Nanobody design against Arabidopsis glycosyltransferase family protein 64 C3

The target is glycosyltransferase family protein 64 C3 from Arabidopsis thaliana, or possibly one domain of it. The site considered here is made of helices and adjoining loops, and is rich in both acidic and basic residues.

Target sequence: DPDPCDATNQREFQKLRSDQITVLINGYSEYRIPLLQTIVASYSSSSIVSSILVLWGNPSTPDQLLDQLYQNLTQYSPGSASISLIQQSSSSLNARFLPRSSVDTRAVLICDDDVEIDQRSLEFAFSVWKSNPDRLVGTFVRSHGFDLQGKEWIYTVHPDKYSIVLTKFMMMKQDYLFEYSCKGGVEMEEMRMIVDQMRNCEDILMNFVAADRLRAGPIMVGAERVRDWGDARNEEVEERVRDVGLSSRRVEHRKRRGNCIREFHRVMGKMPLMYSYGKVVNSVGEQGLCRKAGKLVFCDRD

The binder is a nanobody (VHH) with this starting sequence: QVQLQESGGGLVQPGGSLRLSCAASGFTFSDYAMSWVRQAPGEGREWVSSISSSGGSTYYADSVKGRFTIARDNVKNTLYLLMDSLKSDDTAVYYCARDYEDSSGYWYFDLWGQGTQVTVSS

Predicted structure:
């Protein structure tokens, strides 16, 4: 697109497709290409996926490899979803949220190249999103918090609340791409620069954008089967060097994301993140078993 | 054009020392954390050491802690590994690697050099 922020490219919500989603999936690591191909094939098999845009952000990748990747993506992906491979013009993490004129659905799914989810759970997440189209909906969550001793905002995990959905799986209204990339004036420009400086935190910034606009927290959805291949505790990624025992790097990661939260708070002059409580699950019919007329049935059925 | 080139390997006796260098080109070296990774014959790759983009934080595998020192020169775009008290178990090809950290804090390496052989033998 010549100018992704041209106002004429922002289509009215009502004119966008309501029955399907567009998947925007980042690719960066050449070692993850086989997994990326599997994940794209999985998404393409779902009837709710209209198109899949693979956003390739590693400028070091040879053109020959990218040509092969595109051929594999289209050859081995079943279904009717259109598949595009887009070589990003920059390595900026903000680029994953650029508006694109080819996105013709109300919902977009922002995801990483190392998370698998089953089709029933994908469809459930979409159903939850359709009932809550202004909310961020996802399967991986974290929290902001206030450290009383240090008197500062931190990035953390709470056992009973959350405020941040990760781009591992983040379903959202297409309009947020414009809000993030094109609006908010000098404040948003500064915050996008912080993302570039930190080489991190674009997901947190999107959560700030959504929370500020909506004045509500995100929604966590459960999945029957979700696999996070990037989490070392899920093991068996052969090309992953044994760096999983580096607790200092995990602490540094949390500190960096806390710095982002503090910087975004400073720039905006407020803390728009809001807590949500509870997880939405597709399990209404599994409340428990009762014996009725000699059969085991769900207790709430006749 | 983006590349990493290691040098400084060789044959050394147990207890000896070597200094490995890795010259970076084609990217803004000071923006990236960097690592050393080694691979012994017939084995998988083993992380050795990492250094933050500024050089302010360093990390070491337990097997090399106290014996190896990682350093960087952001003016010369060069990464170093100073290896002291070398043991036969340190025999491996040593790779320079550029770190990538995703938003969830998982680290992996998105650019590798061709490696330099270090052999520790009597």

Nothing here is measured in a laboratory: the structures are predicted, and a model's score for the interface decides each outcome. Residues are numbered sequentially along each chain, not by an antibody scheme. Each variant is built on and compared with the best design so far, called the working design. At first this is the starting nanobody, which the model cannot place on the target with confidence.

The first variant makes Glu101→Tyr, Tyr106→Glu and Trp107→Gly in the binder's CDR3, and scores as poorly as the start. The changes swap an acid and an aromatic ring within the loop and remove its largest side chain. No reliable binding mode emerges, so there are no contacts to interpret, and the changes are dropped.

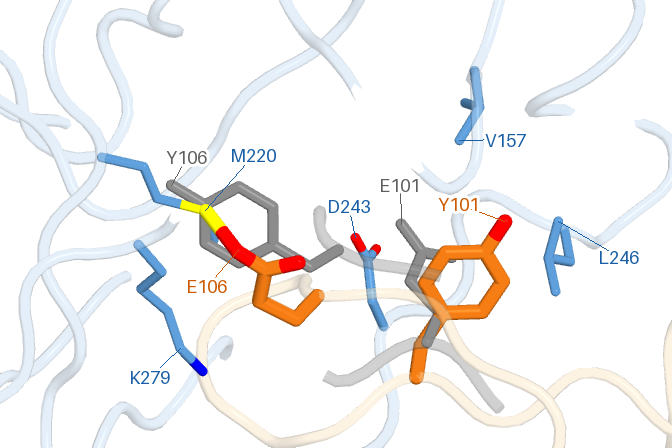
Tyr106→Glu and Glu101→Tyr near target Val157, Met220, Asp243, Leu246 and Lys279, with the old binder laid onto the new pose, old side chains in gray, new ones in orange and target residues in blue. Only one of the repeated predictions is pictured each time, with dashes for its possible hydrogen bonds; some don't hold up in repeat predictions, and the text doesn't count them.

Combining Ser50→Asp in CDR2 with Asp99→Glu, Glu101→Tyr and Trp107→Gly in CDR3 leaves the nanobody no more likely to bind, by the model. Negative charge and aromatic bulk are redistributed, but the placement stays uncertain and the start remains the working design.

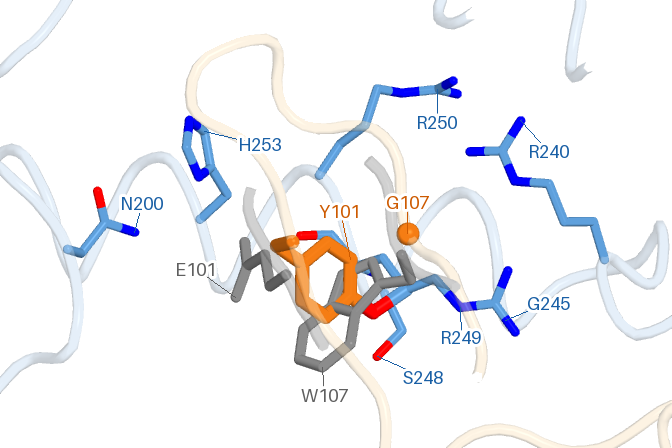
Glu101→Tyr and Trp107→Gly, with target residues including Asn200, Arg240, Arg249 and His253.

Ala33→Trp in CDR1, with Gly105→Ser and Trp107→Glu in CDR3, brings neither a predicted gain nor a loss. One loop acquires a large ring while the other trades one for an acid and gives up a flexible glycine. The model still finds no convincing complex, and none of this is kept.

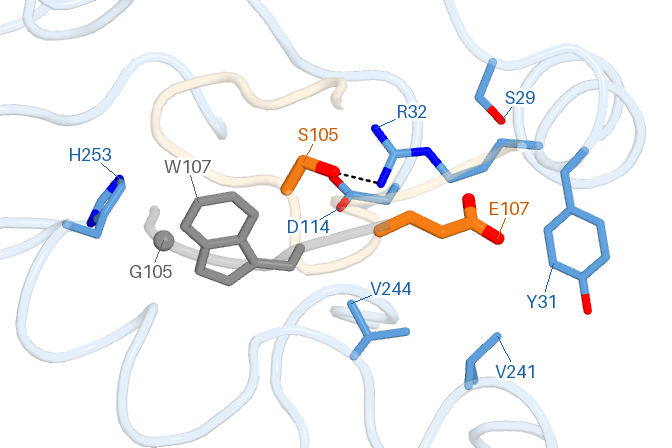
Trp107→Glu and Gly105→Ser, with target residues including Tyr31, Arg32, Asp114 and His253.

With Glu101→Tyr and Asp102→Tyr, the score is again as poor as the start's. Replacing these adjacent CDR3 acids with rings offers more surface for packing, but it does not settle the binder on the target, and the variant is set aside.

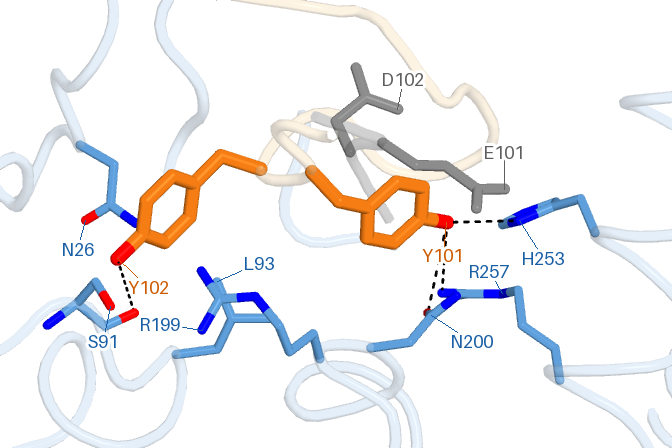
Asp102→Tyr and Glu101→Tyr, with target residues including Asn26, Leu93, Arg199 and Asn200.

Ala33→Trp on its own is expected to bind no better than the start. The added bulk in CDR1 leaves the binder's position unresolved, so the working design is unchanged.

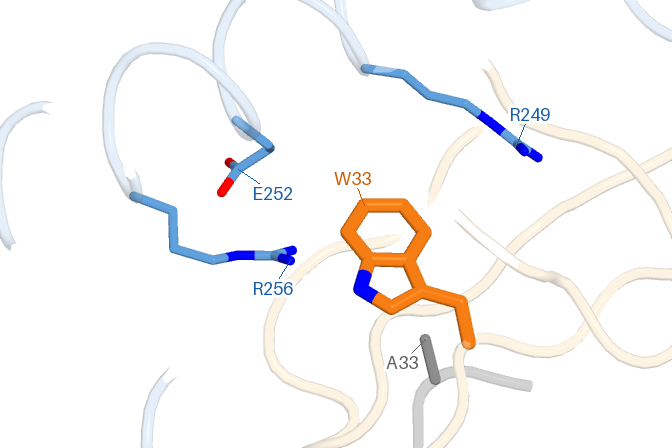
Ala33→Trp, with target Arg249, Glu252 and Arg256.

Ser57→Tyr in CDR2, with Asp102→Tyr and Gly105→Ser in CDR3, produces a large predicted gain. The binder now has a defined position. Its Tyr57 lies against target Met198 and Glu263 and hydrogen-bonds to the latter, using both ring and hydroxyl. Its Tyr102 rests on target Asn26, Tyr28 and Asp113, where a neutral ring plausibly fits better than an aspartate facing another acid. Binder Ser105 only grazes target Lys168, Gly230 and His253. Tyr57 is the one change not seen earlier, but the others had different partners then, so the credit stays with the combination. All three are carried forward.

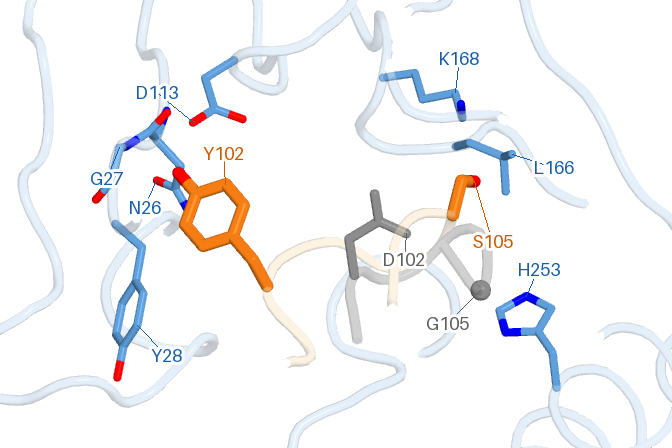
Asp102→Tyr and Gly105→Ser, with target residues including Asn26, Tyr28, Asp113, Lys168 and His253.

Ser103→Ile, a single change in CDR3, is far inferior by the score. The serine sits lightly against target Asp112 and Asp114, and with isoleucine the model can no longer place the binder reliably. A bulky, branched hydrocarbon probably crowds this acidic loop while offering nothing to replace the water around its carboxylates. Ser103 stays.

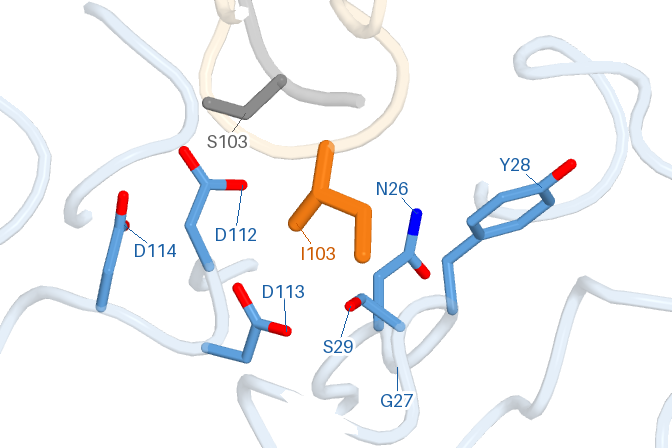
Ser103→Ile, with target residues including Tyr28, Asp112, Asp113 and Asp114.

The variant carrying Glu101→Tyr and Ser104→Gly is expected to be a weaker binder. In the working design, binder Glu101 touches and hydrogen-bonds to target Asn200 and forms a salt bridge with target Arg256, while binder Ser104 has a backbone hydrogen bond with target His253. After the changes, the pose is uncertain. Losing the salt bridge could matter, as could a glycine loosening the loop, and this pairing cannot separate the two. Neither change is adopted here.

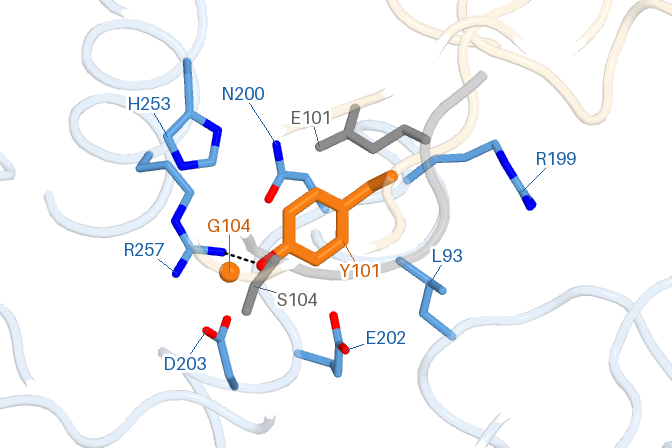
Ser104→Gly and Glu101→Tyr, with target residues including Leu93, Arg199, Asn200 and His253.

Ala33→Trp, Ser53→Gly and Asp99→Glu, one in each CDR, make the nanobody far more likely to bind, by the model. Where alanine had no consistent contact, binder Trp33 lies against target Met198, Arg199 and Arg256 and hydrogen-bonds to the target backbone at Gln197 and Met198. An indole suits such a spot, with a broad face for long side chains and an NH for a carbonyl. Binder Gly53 gives up the serine's faint contact with target Asp196 and Gln197. Binder Glu99 keeps the aspartate's salt bridge to target Arg256, loses the one to Arg249, and no longer sits close to the like charge of Glu252.

Elsewhere, binder Tyr57 loses its hold on target Glu263, and binder Tyr59 its hydrogen bond to target Asn259. The tryptophan's packing is an appealing explanation for the net gain, but it is not isolated here, and the same change did nothing for the starting nanobody. All three changes enter the working design.

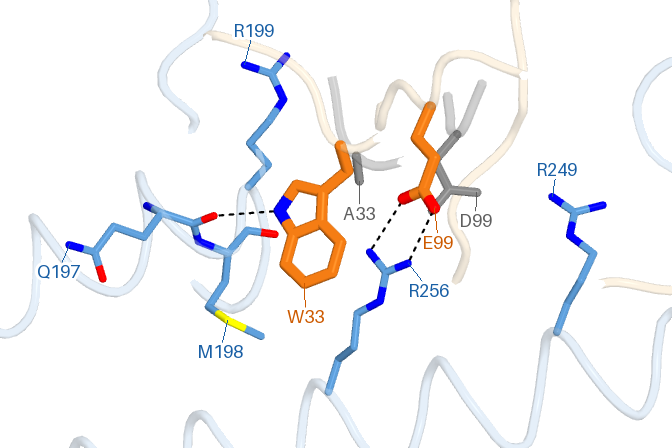
Ala33→Trp and Asp99→Glu, with target Gln197, Met198, Arg199, Arg249 and Arg256.

Ser50→Asp with Ser105→Gly leaves the score about level. Binder Ser50 hydrogen-bonds to target Arg256, whereas aspartate forms salt bridges with both Arg249 and Arg256 but also presses against the target's acidic Glu252. Binder Gly105 makes a backbone hydrogen bond with target His253. The pose shifts, bringing framework Val37 onto target Leu246 and framework Trp47 onto target Ser248 and Arg249. Meanwhile binder Trp107 loses a backbone hydrogen bond with target Arg249, and binder Tyr108 leaves target Val241. Gains and losses appear to cancel, and the variant is not kept.

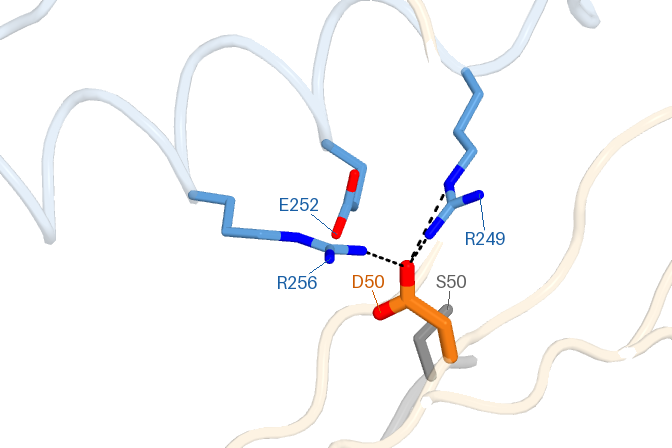
Ser50→Asp, with target Arg249, Glu252 and Arg256.

After Tyr106→Glu and Tyr108→Ser, the nanobody is about as likely to bind as before, by the model. Binder position 106 trades packing against target Gly230 and Asp231 for a salt bridge and contact with Arg249. Position 108 trades packing against target Val241 for a hydrogen bond to Asp243. Binder Trp47 also reaches target Leu246 and Ser248, and binder Glu101 regains its hydrogen bond to target Asn200. Polar contacts seem to substitute for the rings without improving on them, and both tyrosines stay.

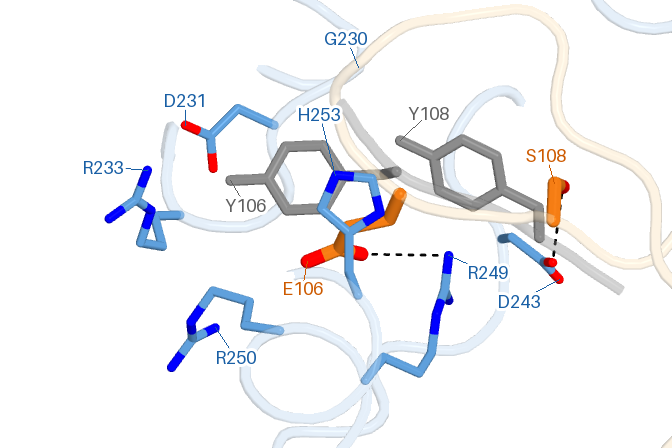
Tyr106→Glu and Tyr108→Ser, with target residues including Gly230, Asp231, Asp243 and Arg249.

Ser105→Gly alone makes essentially no predicted difference. The serine brushes target Lys168 and His253, and the glycine only His253. New contacts appear from binder Trp47 to target Ser248, binder Tyr100 to the backbone of target Ser29, and binder Ser103 to target Leu93. Ser105 is retained, although this reversal suggests that its side chain contributes little at this stage.

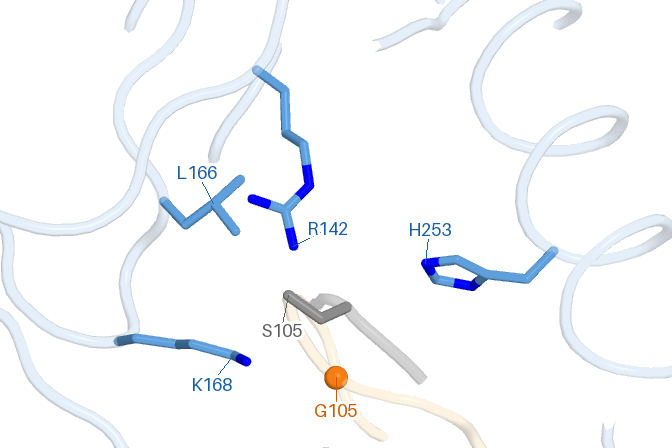
Ser105→Gly, with target Arg142, Leu166, Lys168 and His253.

The combination of Ser50→Asp, Tyr100→Leu and Glu101→Tyr is superior by the score. Binder Asp50 replaces a hydrogen bond to target Arg256 with a salt bridge, again at the price of lying against Glu252. Binder Leu100 preserves the tyrosine's contact with target Tyr28. Where Glu101 touched only target Arg199, Tyr101 spreads over target Leu93, Arg199 and Asn200 and hydrogen-bonds to Asn200. Binder Trp47 gains contact with target Ser248 and Arg249, and binder Tyr59 recovers its hydrogen bond to target Asn259.

All three changes are kept, and none can take sole credit. Since Tyr101 is accommodated here, the earlier loss may have come from Ser104→Gly, though the surrounding sequence differed and Glu101 then had a salt bridge to lose.

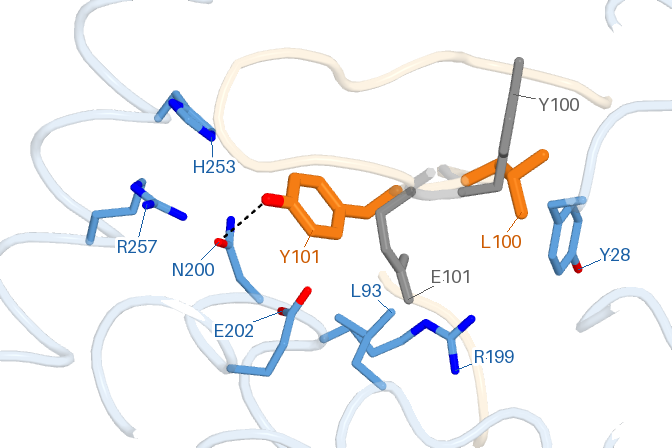
Glu101→Tyr and Tyr100→Leu, with target residues including Tyr28, Leu93, Arg199 and Asn200.

Tyr106→His with Tyr108→Phe is expected to bind about as well as the working design. Binder Tyr106 by now only skims target Arg32, Gly230 and Arg233, whereas histidine packs against and hydrogen-bonds to target Arg32 and Asp113. Binder Phe108 just reaches target Tyr31 and Arg249, where the tyrosine had no lasting contact. Possibly offsetting this, binder Tyr102 exchanges target Ser29 and Arg32 for Asn26 and Gly27, binder Trp47 leaves target Arg249, and binder Arg45 comes near the like charge of target Arg242. The changes are not adopted.

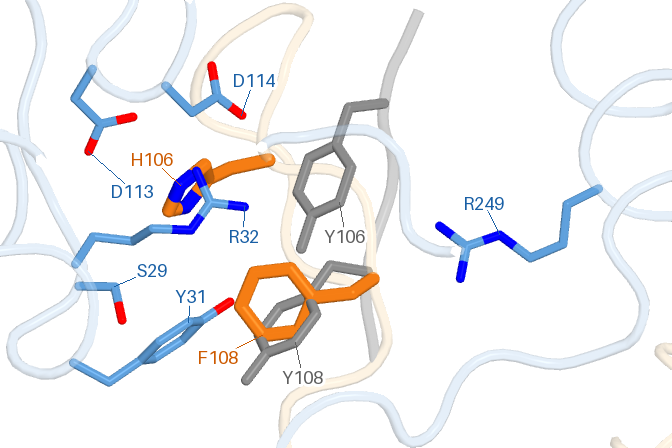
Tyr106→His and Tyr108→Phe, with the old binder laid onto the new pose and target residues including Tyr31, Arg32, Asp113 and Arg249.

The best design overall carries Ala33→Trp, Ser50→Asp, Ser53→Gly, Ser57→Tyr, Asp99→Glu, Tyr100→Leu, Glu101→Tyr, Asp102→Tyr and Gly105→Ser. It is far superior to the start by the score, and its predicted interface is moderately confident.

Final sequence: QVQLQESGGGLVQPGGSLRLSCAASGFTFSDYWMSWVRQAPGEGREWVSDISGSGGYTYYADSVKGRFTIARDNVKNTLYLLMDSLKSDDTAVYYCARELYYSSSYWYFDLWGQGTQVTVSS

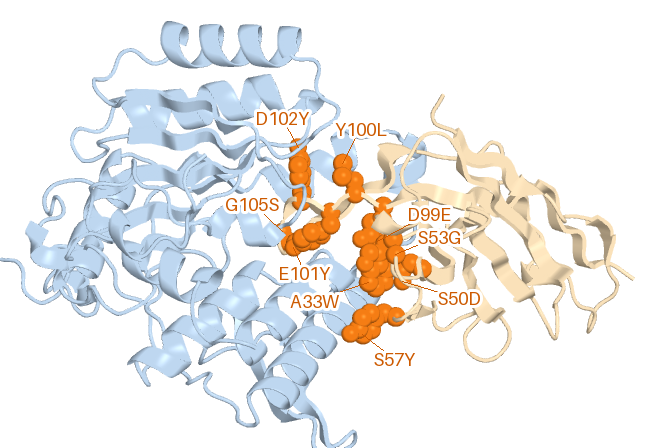
The whole final complex, with the target in pale blue, the binder in pale orange and the side chains that differ from the start as orange spheres.

Although this site is highly charged, the predictions favor aromatic side chains that can both pack and hydrogen-bond. On the binder, these are Trp33 and Tyr57 around target Met198, Tyr101 across target Leu93, Arg199 and Asn200, and Tyr102 on target Tyr28, Ser29 and Arg32, with Leu100 also against Tyr28. The favored design pairs acids at binder positions 50 and 99 with target Arg256, though nearby target Glu252 may limit the value of Asp50. These residues all arrived in groups, so they are best supported as a set. Unchanged binder residues complete the interface, notably Trp47, Trp107 and Phe109 on target Arg249, Tyr59 along target Glu252, Lys255, Arg256 and Asn259, and the backbone of Arg45 on that of target Gly245.

The predictions also favor keeping a small polar residue at binder position 103 and, less certainly, serine at 104. Positions 105, 106 and 108 tolerate the alternatives tried once a pose is established, but extra contacts there bring no predicted gain. The clearest thing to avoid is a bulky hydrophobic side chain at binder position 103, beside the target's acidic loop from Asp112 to Asp114.